# A nanobody against sulfiredoxin, edit by edit

An aspartate in a glycine-rich loop of sulfiredoxin marked this site, placing a negative charge beside a hydrophobic patch of β-strands. All structures and binding outcomes described here were predicted by computation, not measured at the bench.

Target: MGLRAGGALGRAGADRGAREGPGPGGGAQGGSIHSGCIAAVHNVPMSVLIRPLPSVLDPAKVQSLVDTIRENPDSVPPIDVLWIKGAQGGDYFYSFGGCHRYAAYQQLQRETIPAKLVQSTISDLRVYLGSSTPDLQ

Starting nanobody: QVQLQESGGGLVQAGGSLRLSCTTSGFTSSILSMSWFRQAPGEEREFVGRILLFIGSTRYADSVKGRFTISRDNAKNTFYLQMNSLKTEDTAVYYCAARKPGEPYYYWGQGTQVTVSS

Predicted structure:
């Protein structure tokens, strides 16, 4: 159920928000590509992220990411974040993947985390949360 | 105590423009978003638009797109709703509403009346 959605946004198993641009070379930065799936990277406040599912962390991987963020932060891919509009115009930022990156930024006490905001729907959220999906306003 | 206060409402002829202000105080942490809602007599409160502060993204109800613009003062905790090409159906009490990160509810202002005459 919801946790195992691997198709469109989050990926089950692997670092679920890990969406690297494989260098497809087609990209004009700035989006001459007319796909509704183009997402922008932002420095997202950690406090706005909702991560409702538990994570299994490898402490050595977390520490390796901590070191990498200190030394060469641009080499750490942004996490994926579902940006969902509520029924009354609210904005909600769900994160399901990227647990080691998230933990590393938390350990470093960073206020923000680089994230790819993907405009998403409540149906997308239901893939992860199933019947536990809240009514978002 | 968090407080929001709208101002700038009034009477305006159809086709005219008006700018509302929302002044905030008592916020000790960041504001996630500032929204505008409106309520006409006998109707339910209706979303008008919002600005999401950490990316500057705005979103508007279809009924006001292209006519209304939300902005903020860089130096002050003041947000604006610029209303252009006003119509009689825009007549309502307008409310600003803020959300803080990590909180599911809005902090509401008291409202300001906008009346659009034909």
């Amino acid at each position: 159920m919801g946790l195992r959605a691997g198709g469109a946004l989050g990926r089950a198993g692997a670092d679920r928000g890990a969406r690297e641009g494989p260098g497809p070379g087609g990209g004009a930065q700035g989006g001459s590509i007319h796909s509704g799936c183009i997402a922008a990277v932002h420095n997202v406040p950690m406090s706005v992220l909702i991560r409702p599912l538990p994570s299994v962390l490898d402490p050595a991987k977390v520490q390796s990411l901590v070191d990498t963020i200190r030394e060469n932060p641009d080499s750490v891919p942004p996490i994926d974040v579902l940006w969902i509009k509520g029924a009354q115009g609210g904005d909600y930022f769900y994160s399901f993947g990227g647990c080691h990156r998230y933990a590393a930024y938390q350990q470093l006490q960073r206020e923000t985390i680089p994230a790819k905001l993907v405009q998403s729907t409540i149906s997308d959220l239901r893939v992860y949360l199933g019947s536990s999906t809240p009514d978002l306003q | 105590q968090v407080q929001l206060q709208e101002s700038g409402g009034g009477l305006v002829q159809a086709g005219g423009s008006l700018r509302l202000s929302c002044t905030t105080s008592g916020f000790t942490s960041s504001i996630l978003s500032m929204s505008w809602f409106r309520q006409a007599p006998g109707e339910e409160r209706e979303f008008v638009g919002r600005i999401l502060l950490f990316i500057g993204s705005t979103r508007y109800a279809d009924s006001v797109k292209g006519r209304f613009t939300i902005s903020r003062d860089n130096a002050k905790n003041t947000f604006y709703l610029q209303m252009n090409s006003l119509k009689t159906e825009d007549t309502a009490v307008y409310y600003c509403a803020a959300r803080k990160p990590g909180e599911p509810y809005y902090y509401w202002g008291q409202g300001t009346q906008v009346t659009v005459s034909s």

Numbering ran sequentially along each chain, not by an antibody scheme. Initially, the nanobody's CDR2 residues Arg50 and Arg59 formed salt bridges with that aspartate, Asp91. In the same CDR, Leu52, Phe54 and Ile55 covered the target's patch around Val44, Trp83 and Phe93. Each step edited the reference, meaning the best nanobody so far.

## 1. G102R/Y105P

G102R/Y105P ranked higher and became the reference. In CDR3, Gly102 had only grazed target Ser47, whereas arginine lay against Ser47 and Val48 and hydrogen-bonded to the Ser47 and Leu49 backbone. Binder position 105 made no lasting contact either way, so arginine was the likelier contributor, although the pose also shifted.

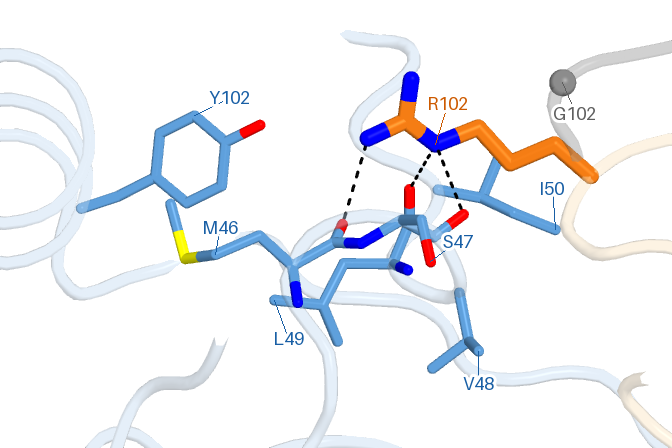
G102R near target Ser47, Val48 and Leu49, with the old side chain gray, the new one orange and the target's residues blue. The close-ups each come from a single predicted structure, whose polar contacts are dashed; the text goes by what most predictions agree on, which may be fewer bonds.

## 2. F54V/P104L

F54V/P104L brought a large predicted loss, and the nanobody could not be placed reliably. Phe54 had covered target Val44, Pro45 and Phe93, while Pro104 in CDR3 had no stable partner. Valine was probably too short to span that patch.

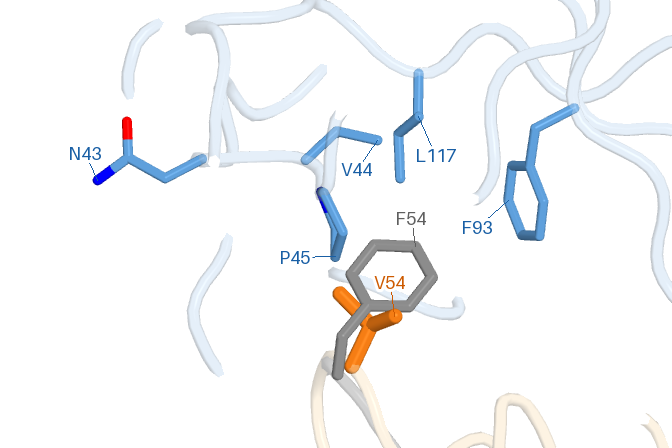
F54V overlaid on the earlier pose, near target Val44, Pro45 and Phe93.

## 3. R99Q/Y106F

With R99Q/Y106F, predicted affinity was far higher, and both CDR3 edits were kept. Gln99 preserved arginine's hydrogen bond to the target's Asp91 backbone but rested against Gly90 and Asp91 instead of Tyr92. Phe106, like the tyrosine before it, only skimmed that loop. The binder's Leu32 and Phe54 gained packing, and Pro101 lost some. A shorter, neutral side chain at 99 may have fitted the loop better, though neither edit was tested alone.

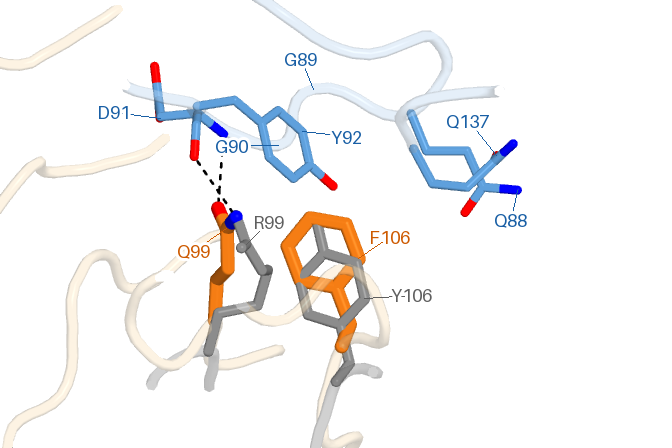
R99Q/Y106F beside target Gln88 through Tyr92 and Gln137.

## 4. Q99H/P104Y

Q99H/P104Y ranked lower. Histidine still met target Gly90 but lost glutamine's packing and backbone hydrogen bond at Asp91, plausibly because the rigid ring could not match its geometry. The binder's Tyr104 offered only glancing contacts, much as proline had.

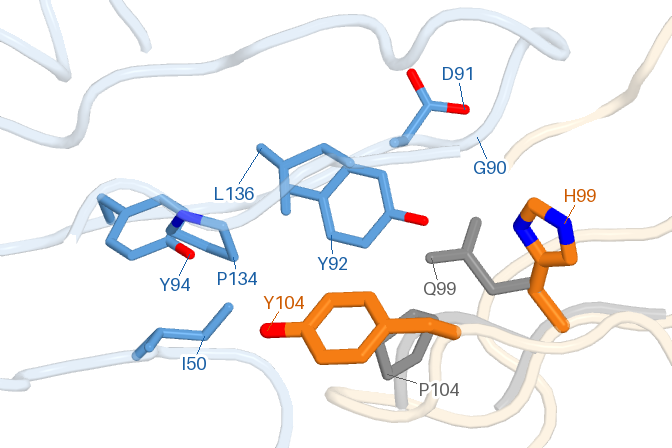
Q99H/P104Y with target Gly90, Asp91 and Tyr92.

## 5. S57I/Q99I

S57I/Q99I was expected to hurt badly, and no dependable pose emerged. Ser57 in CDR2 had merely brushed target Trp83. Suspicion therefore fell more on Ile99, whose side chain could not hydrogen-bond to the target's Asp91 backbone.

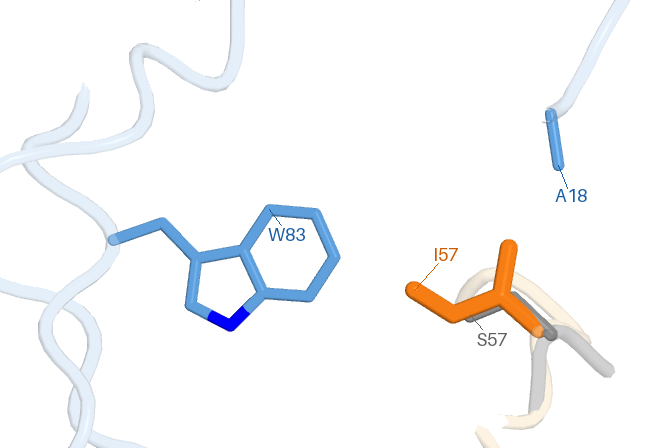
S57I superimposed on the earlier pose, near target Ala18 and Trp83.

## 6. R102W/P104R

Predicted affinity was lower for R102W/P104R. Trp102 still hydrogen-bonded to the target backbone, its packing moving from Ser47 and Ile50 to Leu49 and Ile50. Arg104, like proline, hardly reached target Tyr92. The cost may have arisen elsewhere, as binder Arg50 traded its Asp91 salt bridge for contacts with target Gly89.

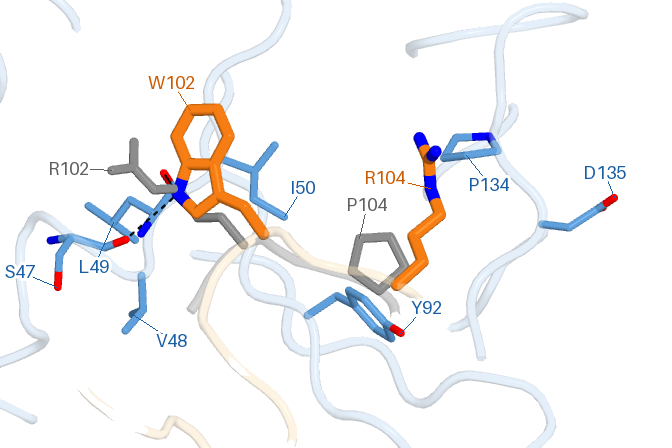
R102W/P104R with target Ser47, Leu49, Ile50 and Tyr92.

## 7. S33N/R50K

S33N/R50K ranked about level with the reference, which stayed in place. In CDR1, Asn33 hydrogen-bonded to target Asp91, which serine had scarcely met. Lys50 retained the salt bridge and added a hydrogen bond to the target's Gly89 backbone. Either positive side chain seemed acceptable here, but the extra bonds brought no evident benefit.

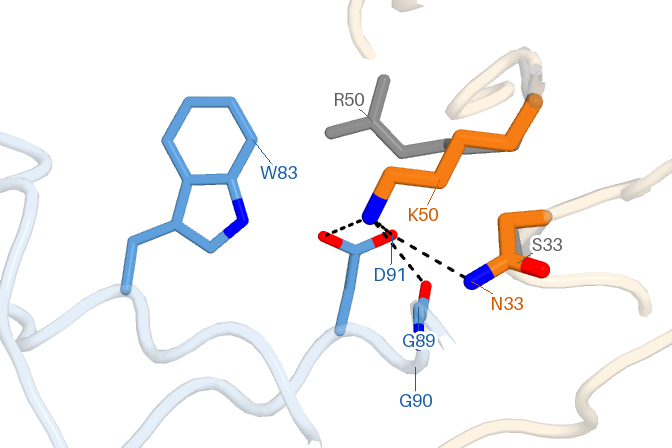
S33N/R50K around target Gly89 and Asp91.

## 8. L52N/P101M

L52N/P101M ranked far lower, leaving the binding mode uncertain. Leu52 had nestled against target Trp83, Asp91 and Phe93, and CDR3's Pro101 against Val48. A polar amide probably suited the aromatic surface poorly, and losing proline may have loosened CDR3.

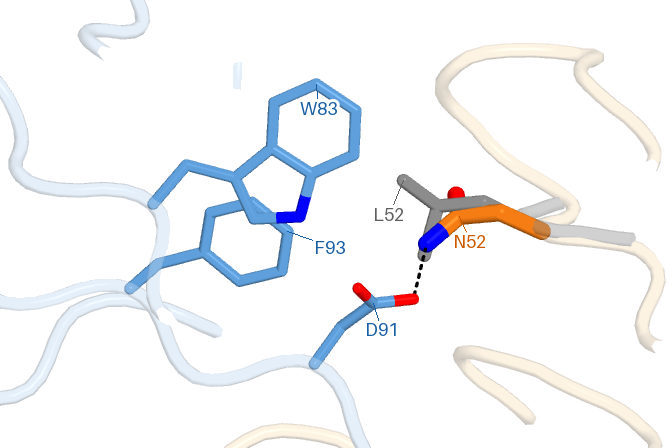
L52N beside target Trp83, Asp91 and Phe93.

## 9. I55N/Q99R

For I55N/Q99R, the predicted loss was large, with no trustworthy pose. Ile55 had leaned on target His42 and Trp83, and asparagine offered them less hydrophobic surface. Restoring the binder's Arg99 also undid part of step 3, so either edit could have been responsible.

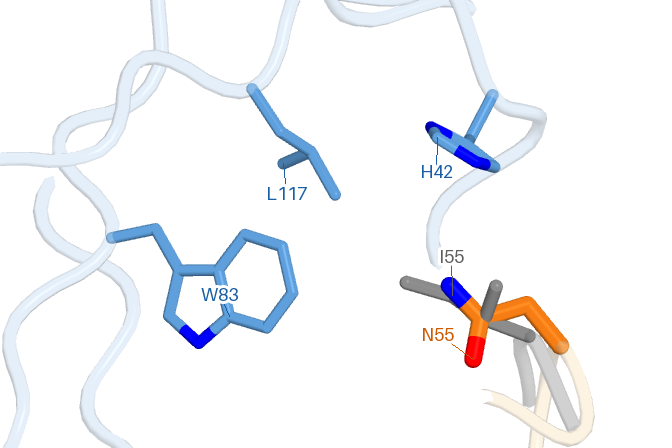
I55N placed on the earlier pose, near target His42, Trp83 and Leu117.

## 10. L52M/P101W

L52M/P101W left predicted affinity much lower. Met52 kept leucine's contacts with target Asp91 and Phe93 but lost Trp83. Trp101 spread beyond target Val48 onto Pro45 and Ser47, and the nanobody shifted. Both replacements were hydrophobic, suggesting that shape mattered too.

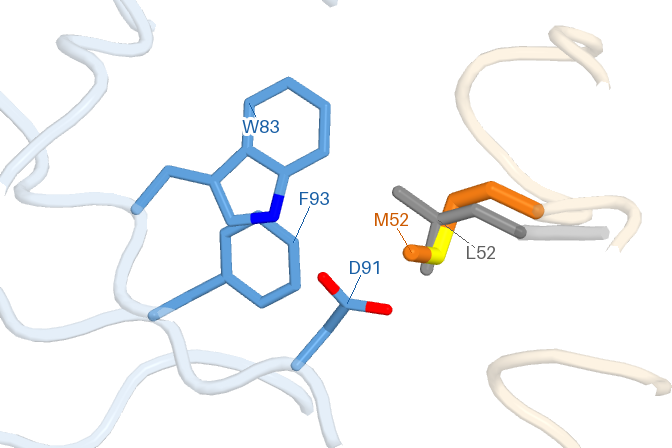
L52M with target Trp83, Asp91 and Phe93.

## 11. P104R/F106Y

P104R/F106Y was expected to hurt. Both positions had made only light contact. Now Arg104 hydrogen-bonded to the target's Asp135 backbone and lay against Gln137, while Tyr106 bonded to the backbone of target Gln88 and Gly90. These added contacts did not explain the loss.

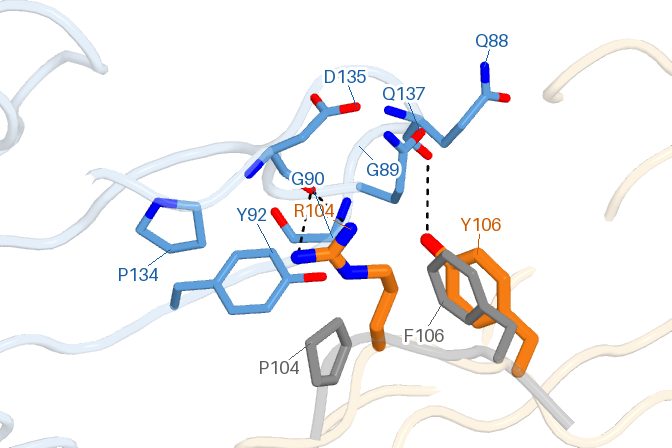
P104R/F106Y near target Gln88, Gly90, Asp135 and Gln137.

## 12. R50M/F54L

R50M/F54L ranked much lower and gave no convincing complex. Methionine removed the charge that had paired with target Asp91. Leucine replaced the ring that had covered target Val44, Pro45, Phe93 and Leu117. Both were plausible costs, and this step could not separate them.

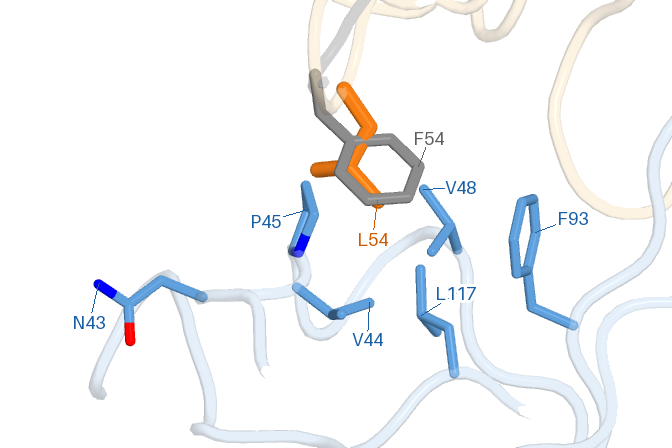
F54L overlaid on the earlier pose, near target Val44, Pro45, Phe93 and Leu117.

## 13. S33T/P105Y

S33T/P105Y produced a large predicted gain and became the reference. With its extra methyl group, Thr33 settled against target Asp91, which serine had only grazed. The restored Tyr105 lightly touched target Tyr92 and Gln137, where proline had made no lasting contact.

Its neighbors did more: Pro104 met target Leu136 and formed a backbone-to-backbone hydrogen bond with Gln137, which the binder's Phe106 now pressed against too. Removing proline may have let CDR3 fit the target's C-terminus, outweighing packing lost by binder Leu32, Leu52 and Phe54, but threonine could also have contributed.

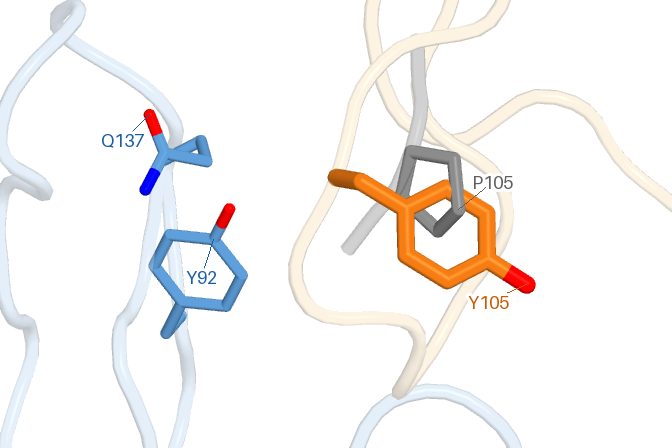
P105Y beside target Tyr92 and Gln137.

## 14. Q99R/F106Y

Predicted affinity was far lower with Q99R/F106Y. Arg99 lay against target Tyr92, abandoning glutamine's hold on Gly90 and the Asp91 backbone. Tyr106 kept none of phenylalanine's contacts with target Gln88, Gly90 and Gln137. The pose moved, bringing binder Arg59 near the like charge of target Lys85. This reversal of step 3 again favored the glutamine and phenylalanine pair.

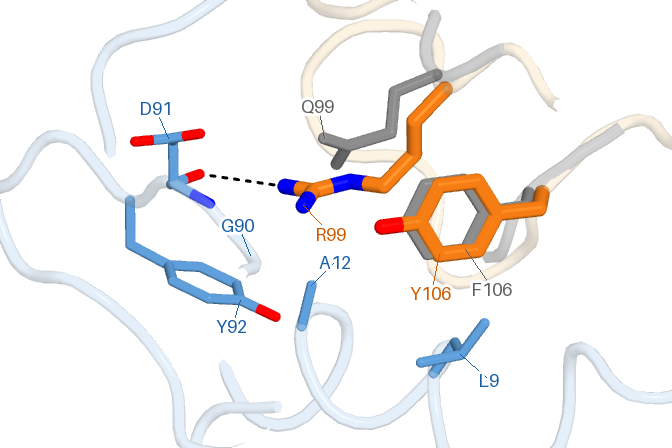
Q99R/F106Y near target Gly90, Asp91 and Tyr92, with the old binder superimposed on the new pose.

## 15. T33R/R102L

T33R/R102L was expected to hurt considerably. Arg33 added a salt bridge to target Asp91, where threonine had simply packed, but binder Arg59 lost its own. Leu102 touched target Val48 and Ile50 without arginine's hydrogen bonds to the Met46, Ser47 and Leu49 backbone. Exchanging salt bridges probably could not repay that loss.

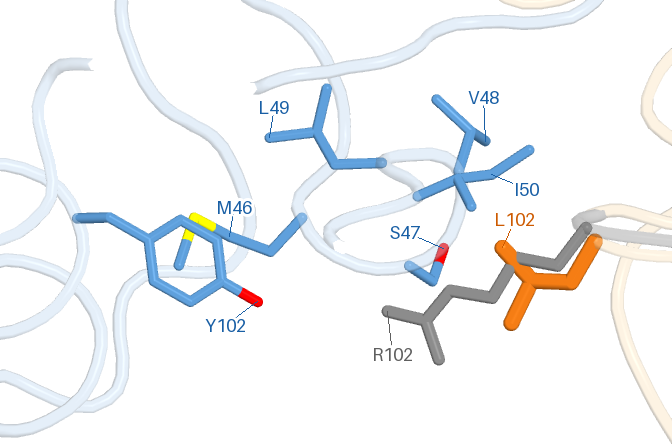
R102L beside target Met46 through Ile50.

## 16. P104E/F106N

P104E/F106N gave a large predicted loss. Pro104 had engaged target Tyr92, Leu136 and Gln137, and Phe106 had linked the Gln88 loop to Gln137. Neither polar replacement held a stable contact. The nanobody shifted and its Gln99 let go of target Gly90 and Asp91, suggesting that these CDR3 contacts supported one another.

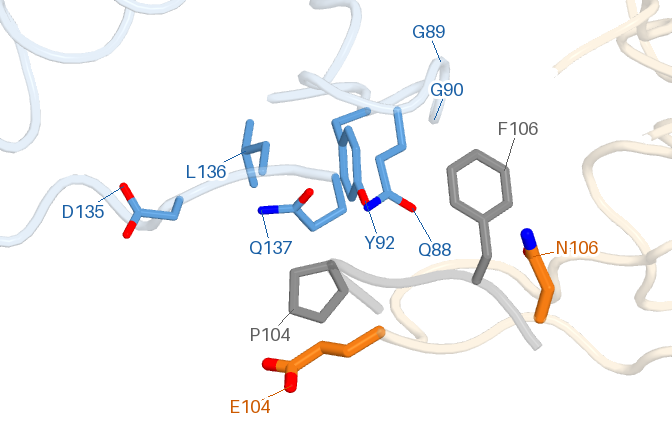
P104E/F106N near target Gln88, Tyr92, Leu136 and Gln137.

## What the target wanted

The best design came from step 13 and ranked far higher than the start, with a confidently predicted interface. It carried S33T/R99Q/G102R/Y106F.

Final nanobody: QVQLQESGGGLVQAGGSLRLSCTTSGFTSSILTMSWFRQAPGEEREFVGRILLFIGSTRYADSVKGRFTISRDNAKNTFYLQMNSLKTEDTAVYYCAAQKPREPYFYWGQGTQVTVSS

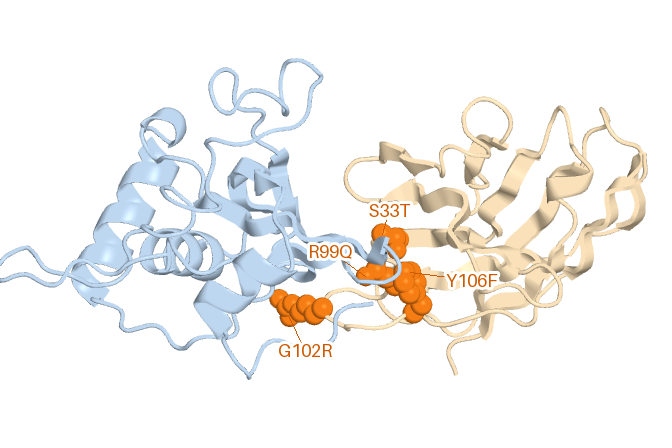
The final complex, with the target pale blue, the binder pale orange and side chains that differ from the start as orange spheres.

Because edits came in pairs, preferences at single positions remained inferences. Around target Asp91, the predictions favored positive charges at binder positions 50 and 59, a compact threonine at 33, and glutamine at 99 to engage the loop's backbone. Over the hydrophobic strands, they favored keeping the binder's Leu52, Phe54 and Ile55.

In CDR3, they favored Pro101 against target Val48 and Arg102 bonding to the backbone around target Ser47. The binder's Pro104 and Phe106 supplied nonpolar rings against the target's C-terminus, best with tyrosine rather than proline between them.

The predictions disfavored designs with smaller or polar residues on the hydrophobic patch, more bulk at binder position 101, or charge at 104. Extra hydrogen bonds or a new salt bridge did not reliably raise predicted affinity.